# Editing a minibinder against a molecular chaperone

The target is a molecular chaperone.

Target sequence: MQQSVDMSALTADYHALFIEQGGAVSPWRSSYVEDEEEDAVRVFLQQRGMPLKEGAVDHFGALLLAISWLEDQAVEDENVAQLALFDGFLLPWSDRFLGKVESHATTAFYRKLALLTREALEALREDLVEGEDDEDAQDSPDA

Starting binder: LSRRSLEVLARLYRRIRSDPPAFPEAVERRIEEFSKSDSEADRGMLAYLLFIRRLINPIRRFMQ

Predicted structure:
Amino acid sequence: MQQSVDMSALTADYHALFIEQGGAVSPWRSSYVEDEEEDAVRVFLQQRGMPLKEGAVDHFGALLLAISWLEDQAVEDENVAQLALFDGFLLPWSDRFLGKVESHATTAFYRKLALLTREALEALREDLVEGEDDEDAQDSPDA
Amino acid sequence: LSRRSLEVLARLYRRIRSDPPAFPEAVERRIEEFSKSDSEADRGMLAYLLFIRRLINPIRRFMQ
């Protein structure tokens, strides 16, 4: 179409960033953080009742999905669980990951993606800390 | 995101004179391809892109 973004360029950027030769930037928590137990993320999520498939659960996107899943469950102390996931399993490495994406990306899409993601994670965490004091908006668009 | 957080993000974009990432047809086709893949990396990227996509229109509304 008349967009400046080209599908071939997006595919090439994705592969160079994340796929070819393991990628210039790892999207896996295990590449940045050494746990005593490799399944710490899985155990945390299973204890909260999240249905998990086999395979690794420590991909950056899988952790974001888990945050969204916890938000949608509307259980007691959901903010506590989301903060624990943020502070314990995502934020210790997210800035390094996103900084590498921003510096290695060859398309504006992935550079802008990294910028928004960094800012959105900060904003989301602040919402979770202060969300208990705010009036819950009826039919809130928080997602 | 709360309304306050969306306003903060909108103010950021106005200050740096930039826009949030666009999700044009080319990006949407990549998302469709990821949704059909069995690769853990592709499925993780799908989840990531869908998470961000939901933020774009709300932020743009606050940039007005």

Every structure and binding outcome here is predicted, not measured.

## Trial 1

Problem: In the starting baseline, binder L1 rests against target A123 and L124, and binder S18 grazes target K112. Does L1W/S18Q strengthen binding?

Solution: No, predicted binding weakens, and the baseline stays. The tryptophan keeps the same partners and the glutamine has no lasting one, so the added bulk apparently offers little.

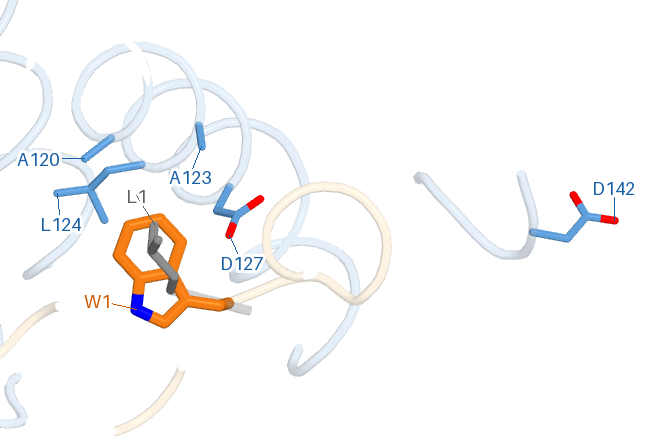
L1W near target A123 and L124, with the old side chain gray, the new one orange and target residues blue. Throughout, dashed lines are the polar contacts of just the one model drawn; the text counts only contacts that most of the models share.

## Trial 2

Problem: Binder S5 hydrogen-bonds to target D127 and the A123 backbone, while binder A47 touches target G61. What would you expect from S5Y/A47L?

Solution: Expect roughly unchanged binding, so neither edit is kept. The tyrosine meets target L124, and the leucine adds target A62 and L65. Extra packing may offset the lost hydrogen bonds.

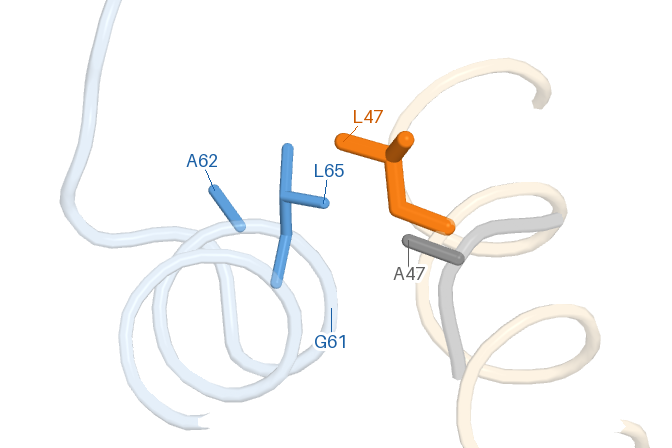
A47L beside target G61, A62 and L65.

## Trial 3

Problem: Binder L1 touches target A123 and L124, binder R4 forms a salt bridge with target E130, and binder A41 skims target Y14, I19, W28 and H59. How does L1R/R4F/A41S alter the interaction?

Solution: The predicted interaction is about the same, and the baseline stands. In a shifted pose, the arginine moves to target A74, the phenylalanine takes over A123 and L124, and the serine hydrogen-bonds to Y14. Gains and losses plausibly cancel.

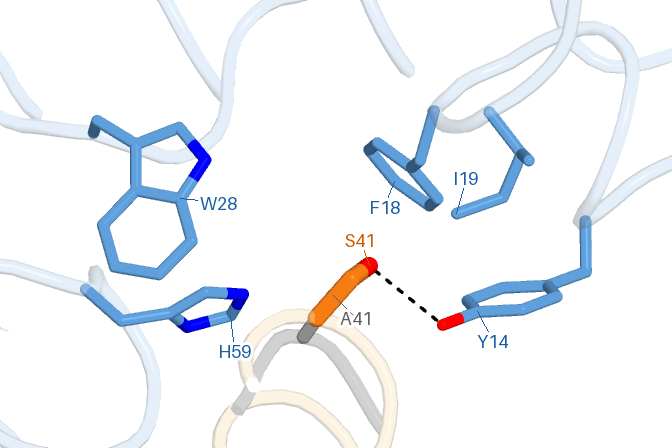
A41S among target Y14, I19 and W28.

## Trial 4

Problem: Binder L49 lies against target F109 and L113, while binder A22 and L55 graze target F109 and A120, respectively. Does A22K/L49Q/L55F tighten the hold?

Solution: No, predicted binding is far weaker, and the edits are dropped. The lysine stays peripheral, the phenylalanine reaches target L124, and the glutamine only brushes target Y110 and L113. A polar amide probably suits this hydrophobic patch poorly, though that edit is not tested alone.

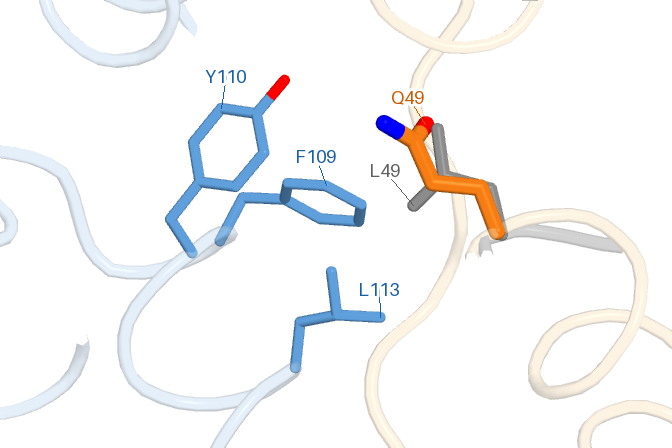
L49Q beside target F109, Y110 and L113.

## Trial 5

Problem: Binder L1 contacts target A123 and L124, and binder A41 scarcely reaches target Y14, I19, W28 and H59. What should L1W/A41Y do?

Solution: Expect weaker binding, leaving the baseline in place. The tyrosine nestles against target F18, I19, P27 and W28 and gains hydrogen bonds, but the tryptophan loses A123. Contacts lost elsewhere, at target M7 and L10, may outweigh the gain.

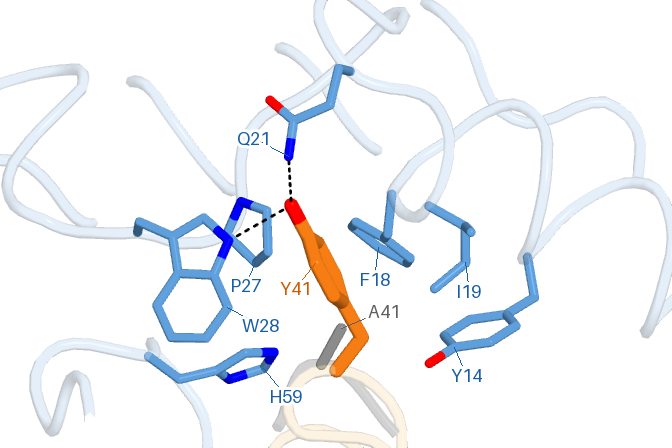
A41Y among target F18, I19, P27 and W28.

## Trial 6

Problem: Binder loop residue P21 touches target F109, K112 and L116, and binder F23 shares F109. How does P21A/F23Y change the interaction?

Solution: The modelled interaction is diminished, so both edits are discarded. The pose shifts, with the tyrosine on target F109, K112 and L113 and the alanine just brushing target V5. Losing proline's packing and rigidity may be the cost.

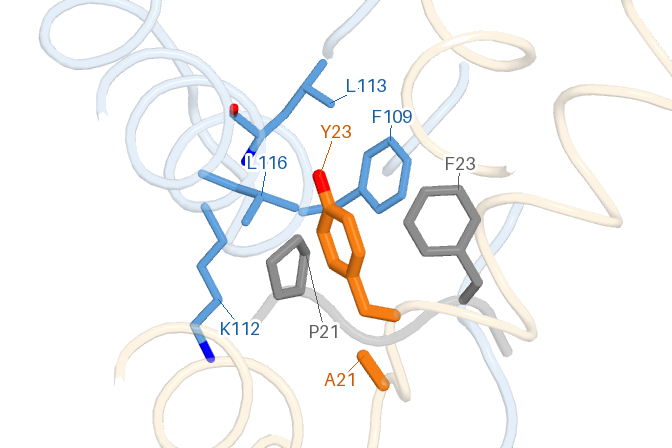
P21A/F23Y with target F109, K112, L113 and L116.

## Trial 7

Problem: Binder P21 contacts target F109, K112 and L116, binder D42 hydrogen-bonds to target Y14, and binder A47 meets target G61. Does P21W/D42E/A47G strengthen binding?

Solution: No, computed binding weakens, and the baseline holds. The binder shifts, placing tryptophan on target V5 and A108. The glutamate touches Y14 without the hydrogen bond, and the glycine makes little contact and may loosen its helix. Any of these could contribute.

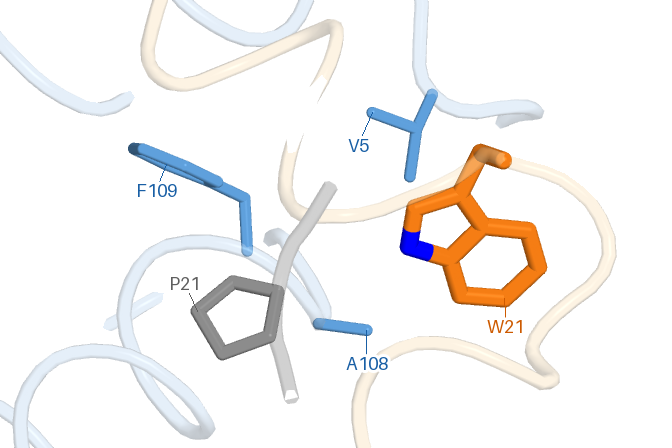
P21W near target V5, A108 and F109, with the old binder laid onto the new pose.

## Trial 8

Problem: Binder L1 sits on target A123 and L124, and binder F34 on target Y14. What would you expect from L1F/F34Y?

Solution: Expect weaker binding, so the baseline stays. Both positions keep their partners, and the new hydroxyl hydrogen-bonds to target Y110. These local contacts do not explain the decline.

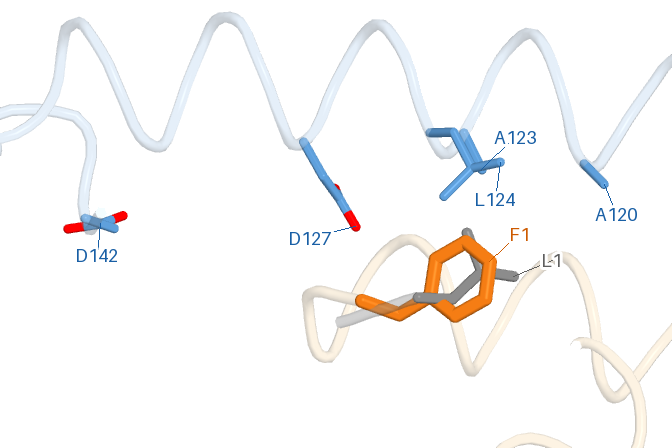
L1F beside target A123 and L124.

## Trial 9

Problem: Binder F34 leans on target Y14, while binder A41 grazes target Y14, I19, W28 and H59. How does F34Y/A41G affect the interaction?

Solution: It is predicted to weaken, and neither edit is kept. The tyrosine retains Y14, and the glycine skims only W28 and H59. Both F34Y trials decline, hinting that the hydroxyl is unwelcome, though glycine's flexibility could also matter.

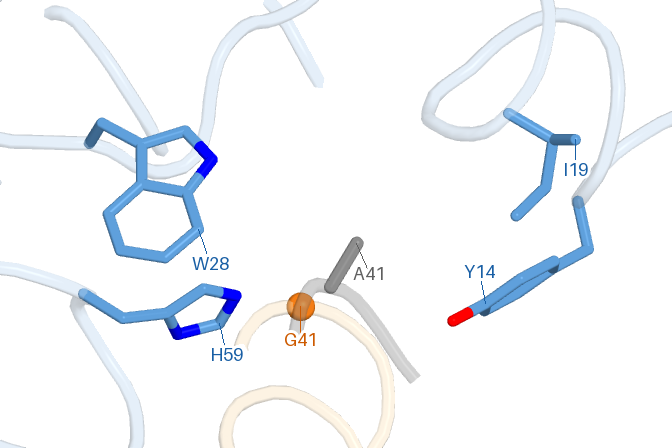
A41G near target W28 and H59.

## Trial 10

Problem: Binder loop residue P20 has no lasting target contact, and M45, in the binder's third helix, touches target Y14 and F18. Does P20F/M45F strengthen the hold?

Solution: Yes, predicted binding strengthens, and this becomes the baseline. In a shifted pose, binder F20 meets target F109, while binder F45 adds target Y110 and L113. Both rings plausibly suit this aromatic, hydrophobic surface, but their contributions cannot be separated.

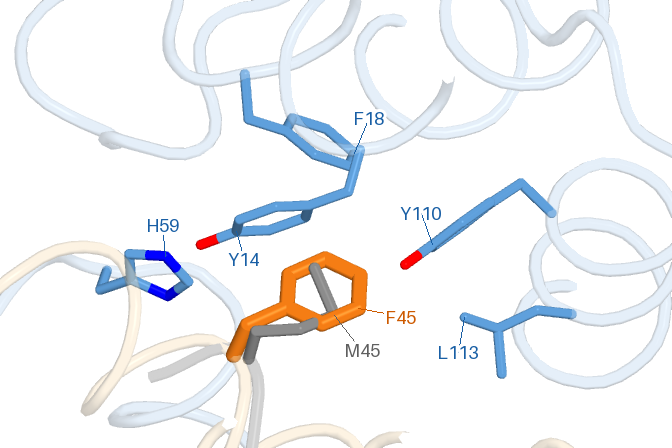
M45F among target Y14, F18, Y110 and L113.

## Trial 11

Problem: Binder A26 now touches target V5 and F109, binder V8 grazes target E119, and binder A41 sits loosely near target I19 and W28. What should V8P/A26L/A41K do?

Solution: Expect little change in binding, so the baseline stands. The leucine adds target L10, the lysine meets I19, and the proline has no stable partner. Modest packing gains may balance strain from proline in the first helix.

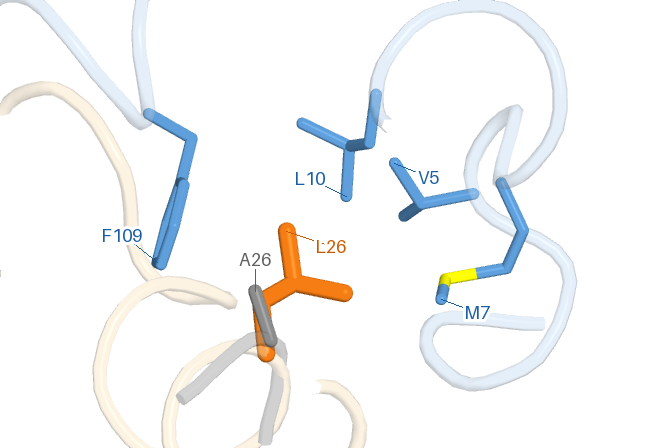
A26L beside target V5, L10 and F109.

## Trial 12

Problem: Binder L1 contacts target L124, binder I16 target K112 and L116, and binder R29 target M7. How does L1N/I16P/R29N alter the interaction?

Solution: The computed interaction is diminished, and the edits are dropped. All three positions lose their packing. Proline may also distort the first helix, which gives up contacts with target L115 and E119.

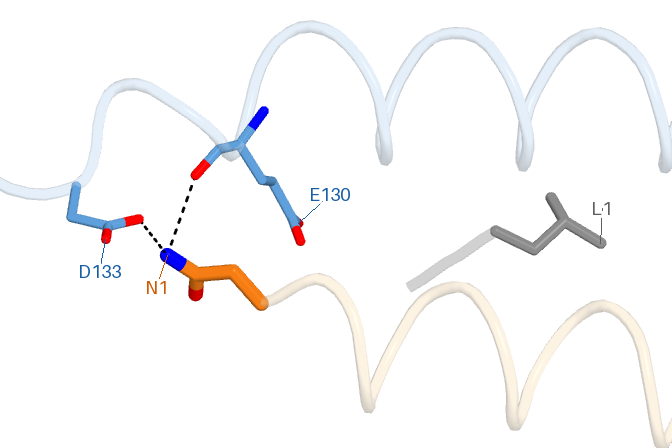
L1N near target E130 and D133, with the old binder laid onto the new pose.

## Trial 13

Problem: Binder L1 touches target L124, and binder I52 touches target L113. Does L1Y/I52M improve binding?

Solution: No, predicted binding gets weaker, and the baseline remains. The tyrosine keeps L124, while the methionine adds target L116 and T117. The contacts leave this outcome unexplained.

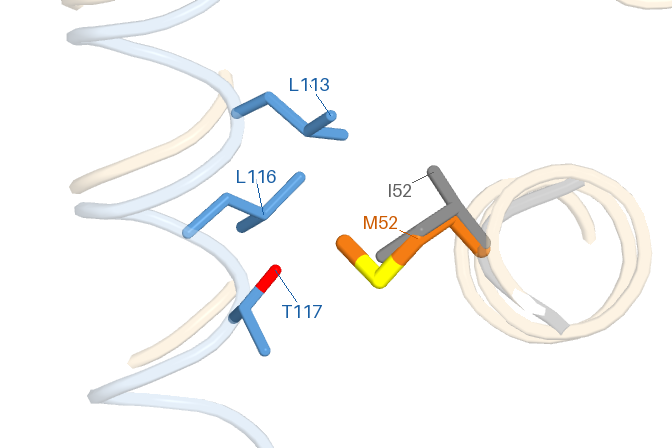
I52M beside target L113, L116 and T117.

## Trial 14

Problem: Binder L1 meets target L124, binder A26 meets target V5 and F109, and binder A41 skims target Y14, I19, W28 and H59. What would you expect from L1M/A26Y/A41F?

Solution: Expect stronger binding, and all three edits join the baseline. The methionine keeps L124, the tyrosine adds target L10, and the phenylalanine settles against target I19, P27 and W28. The rings may fill space that alanine leaves empty. Still, no edit is isolated, and the decline with L1W/A41Y suggests that a ring at 41 is no guarantee.

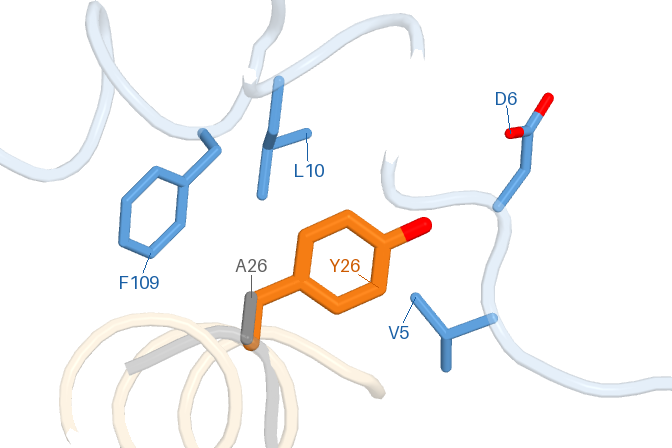
A26Y beside target V5, L10 and F109.

## Trial 15

Problem: Binder M1 touches target L124, binder E33 grazes target M7, and binder D42 both rests on and hydrogen-bonds to target Y14. How does M1L/E33M/D42E change the interaction?

Solution: The predicted interaction is greatly diminished, so the baseline stays. The leucine keeps L124, the new methionine finds no steady partner, and the glutamate scarcely reaches Y14. As in trial 7, the longer acid loses the hydrogen bond, suggesting that aspartate's length matters.

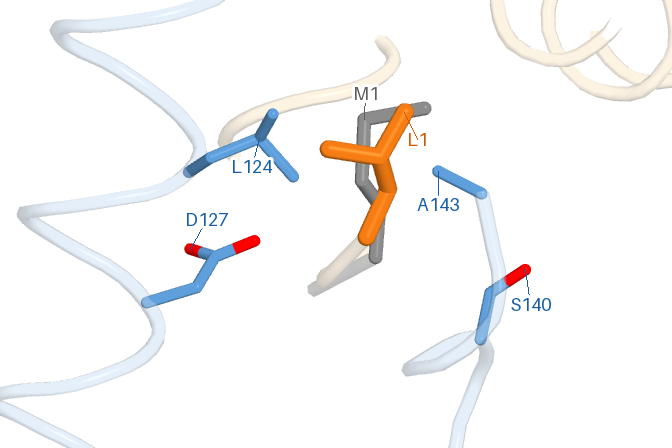
M1L near target L124 and D127.

## Trial 16

Problem: Binder E40 touches target W28 and hydrogen-bonds to the target's A56 backbone. Binder Y48 sits among target F60, G61, L64, L113 and T117, hydrogen-bonding to the last. Does E40W/Y48S strengthen binding?

Solution: No, modelled binding is much weaker, and both edits are discarded. The tryptophan makes no lasting contact, and the serine only brushes F60, G61 and L64. An emptied pocket and lost hydrogen bonds are the likely causes.

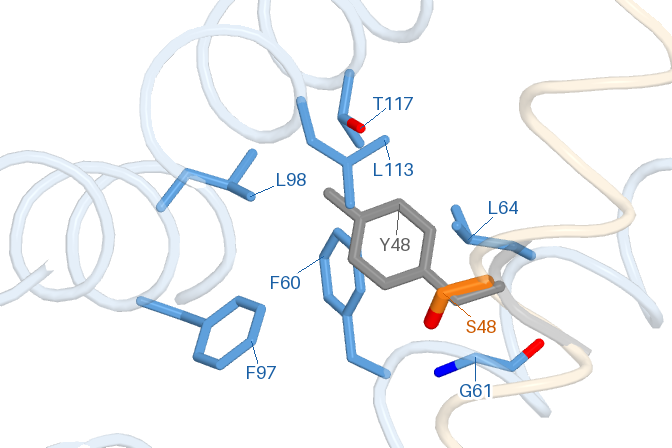
Y48S among target F60, L64, L113 and T117.

## Trial 17

Problem: Binder L9 lies against target E119, A120 and A123, while binder E25 has no stable target partner. What should L9P/E25K do?

Solution: Expect far weaker binding, so neither edit is kept. The proline retains only A123, the lysine stays unengaged, and binder S2 loses its hydrogen bonds to target D127. Proline, lacking a backbone NH, probably disrupts the first helix.

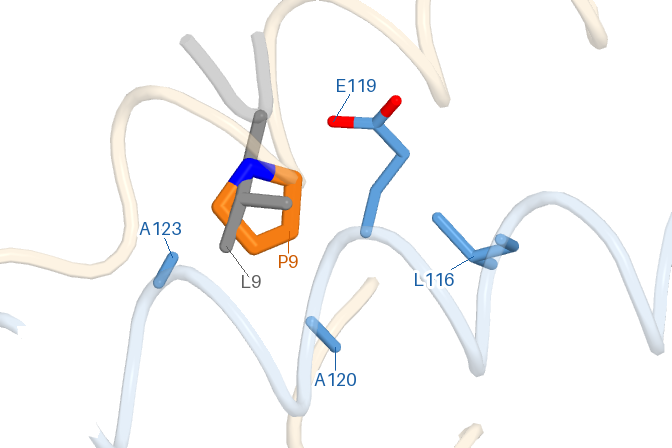
L9P beside target E119, A120 and A123.

## What the target wants

The best design comes from trial 14. It carries L1M/P20F/A26Y/A41F/M45F and is predicted to bind far better than the start.

Final binder: MSRRSLEVLARLYRRIRSDFPAFPEYVERRIEEFSKSDSEFDRGFLAYLLFIRRLINPIRRFMQ

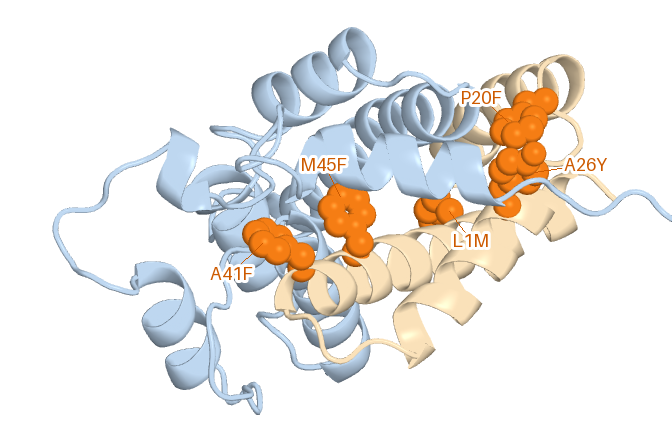
The final complex, with the target pale blue, the binder pale orange and side chains that differ from the start as orange spheres.

The predictions favor aromatic side chains on the target's hydrophobic patches: binder F20, F23 and Y26 around target F109, binder F45 on target Y14 and F18, and binder F41 against target I19, P27 and W28. They also favor keeping binder Y48 in the pocket spanning target F60 and T117, with aliphatic binder L49 and I52 on target L113, and binder L9 and I16 anchoring the first helix.

Among polar contacts, they favor a short acid at binder 42 for target Y14, glutamate at binder 40 for the target's A56 backbone, and serines at binder 2 and 5 for target D127.

They disfavor designs with proline at binder 9 or 16, a small residue at 48, a polar one at 49, glutamate at 42, tyrosine at 34, an aromatic at 1, or a replacement for P21. Because the edits always come in groups, each single-position preference remains an inference.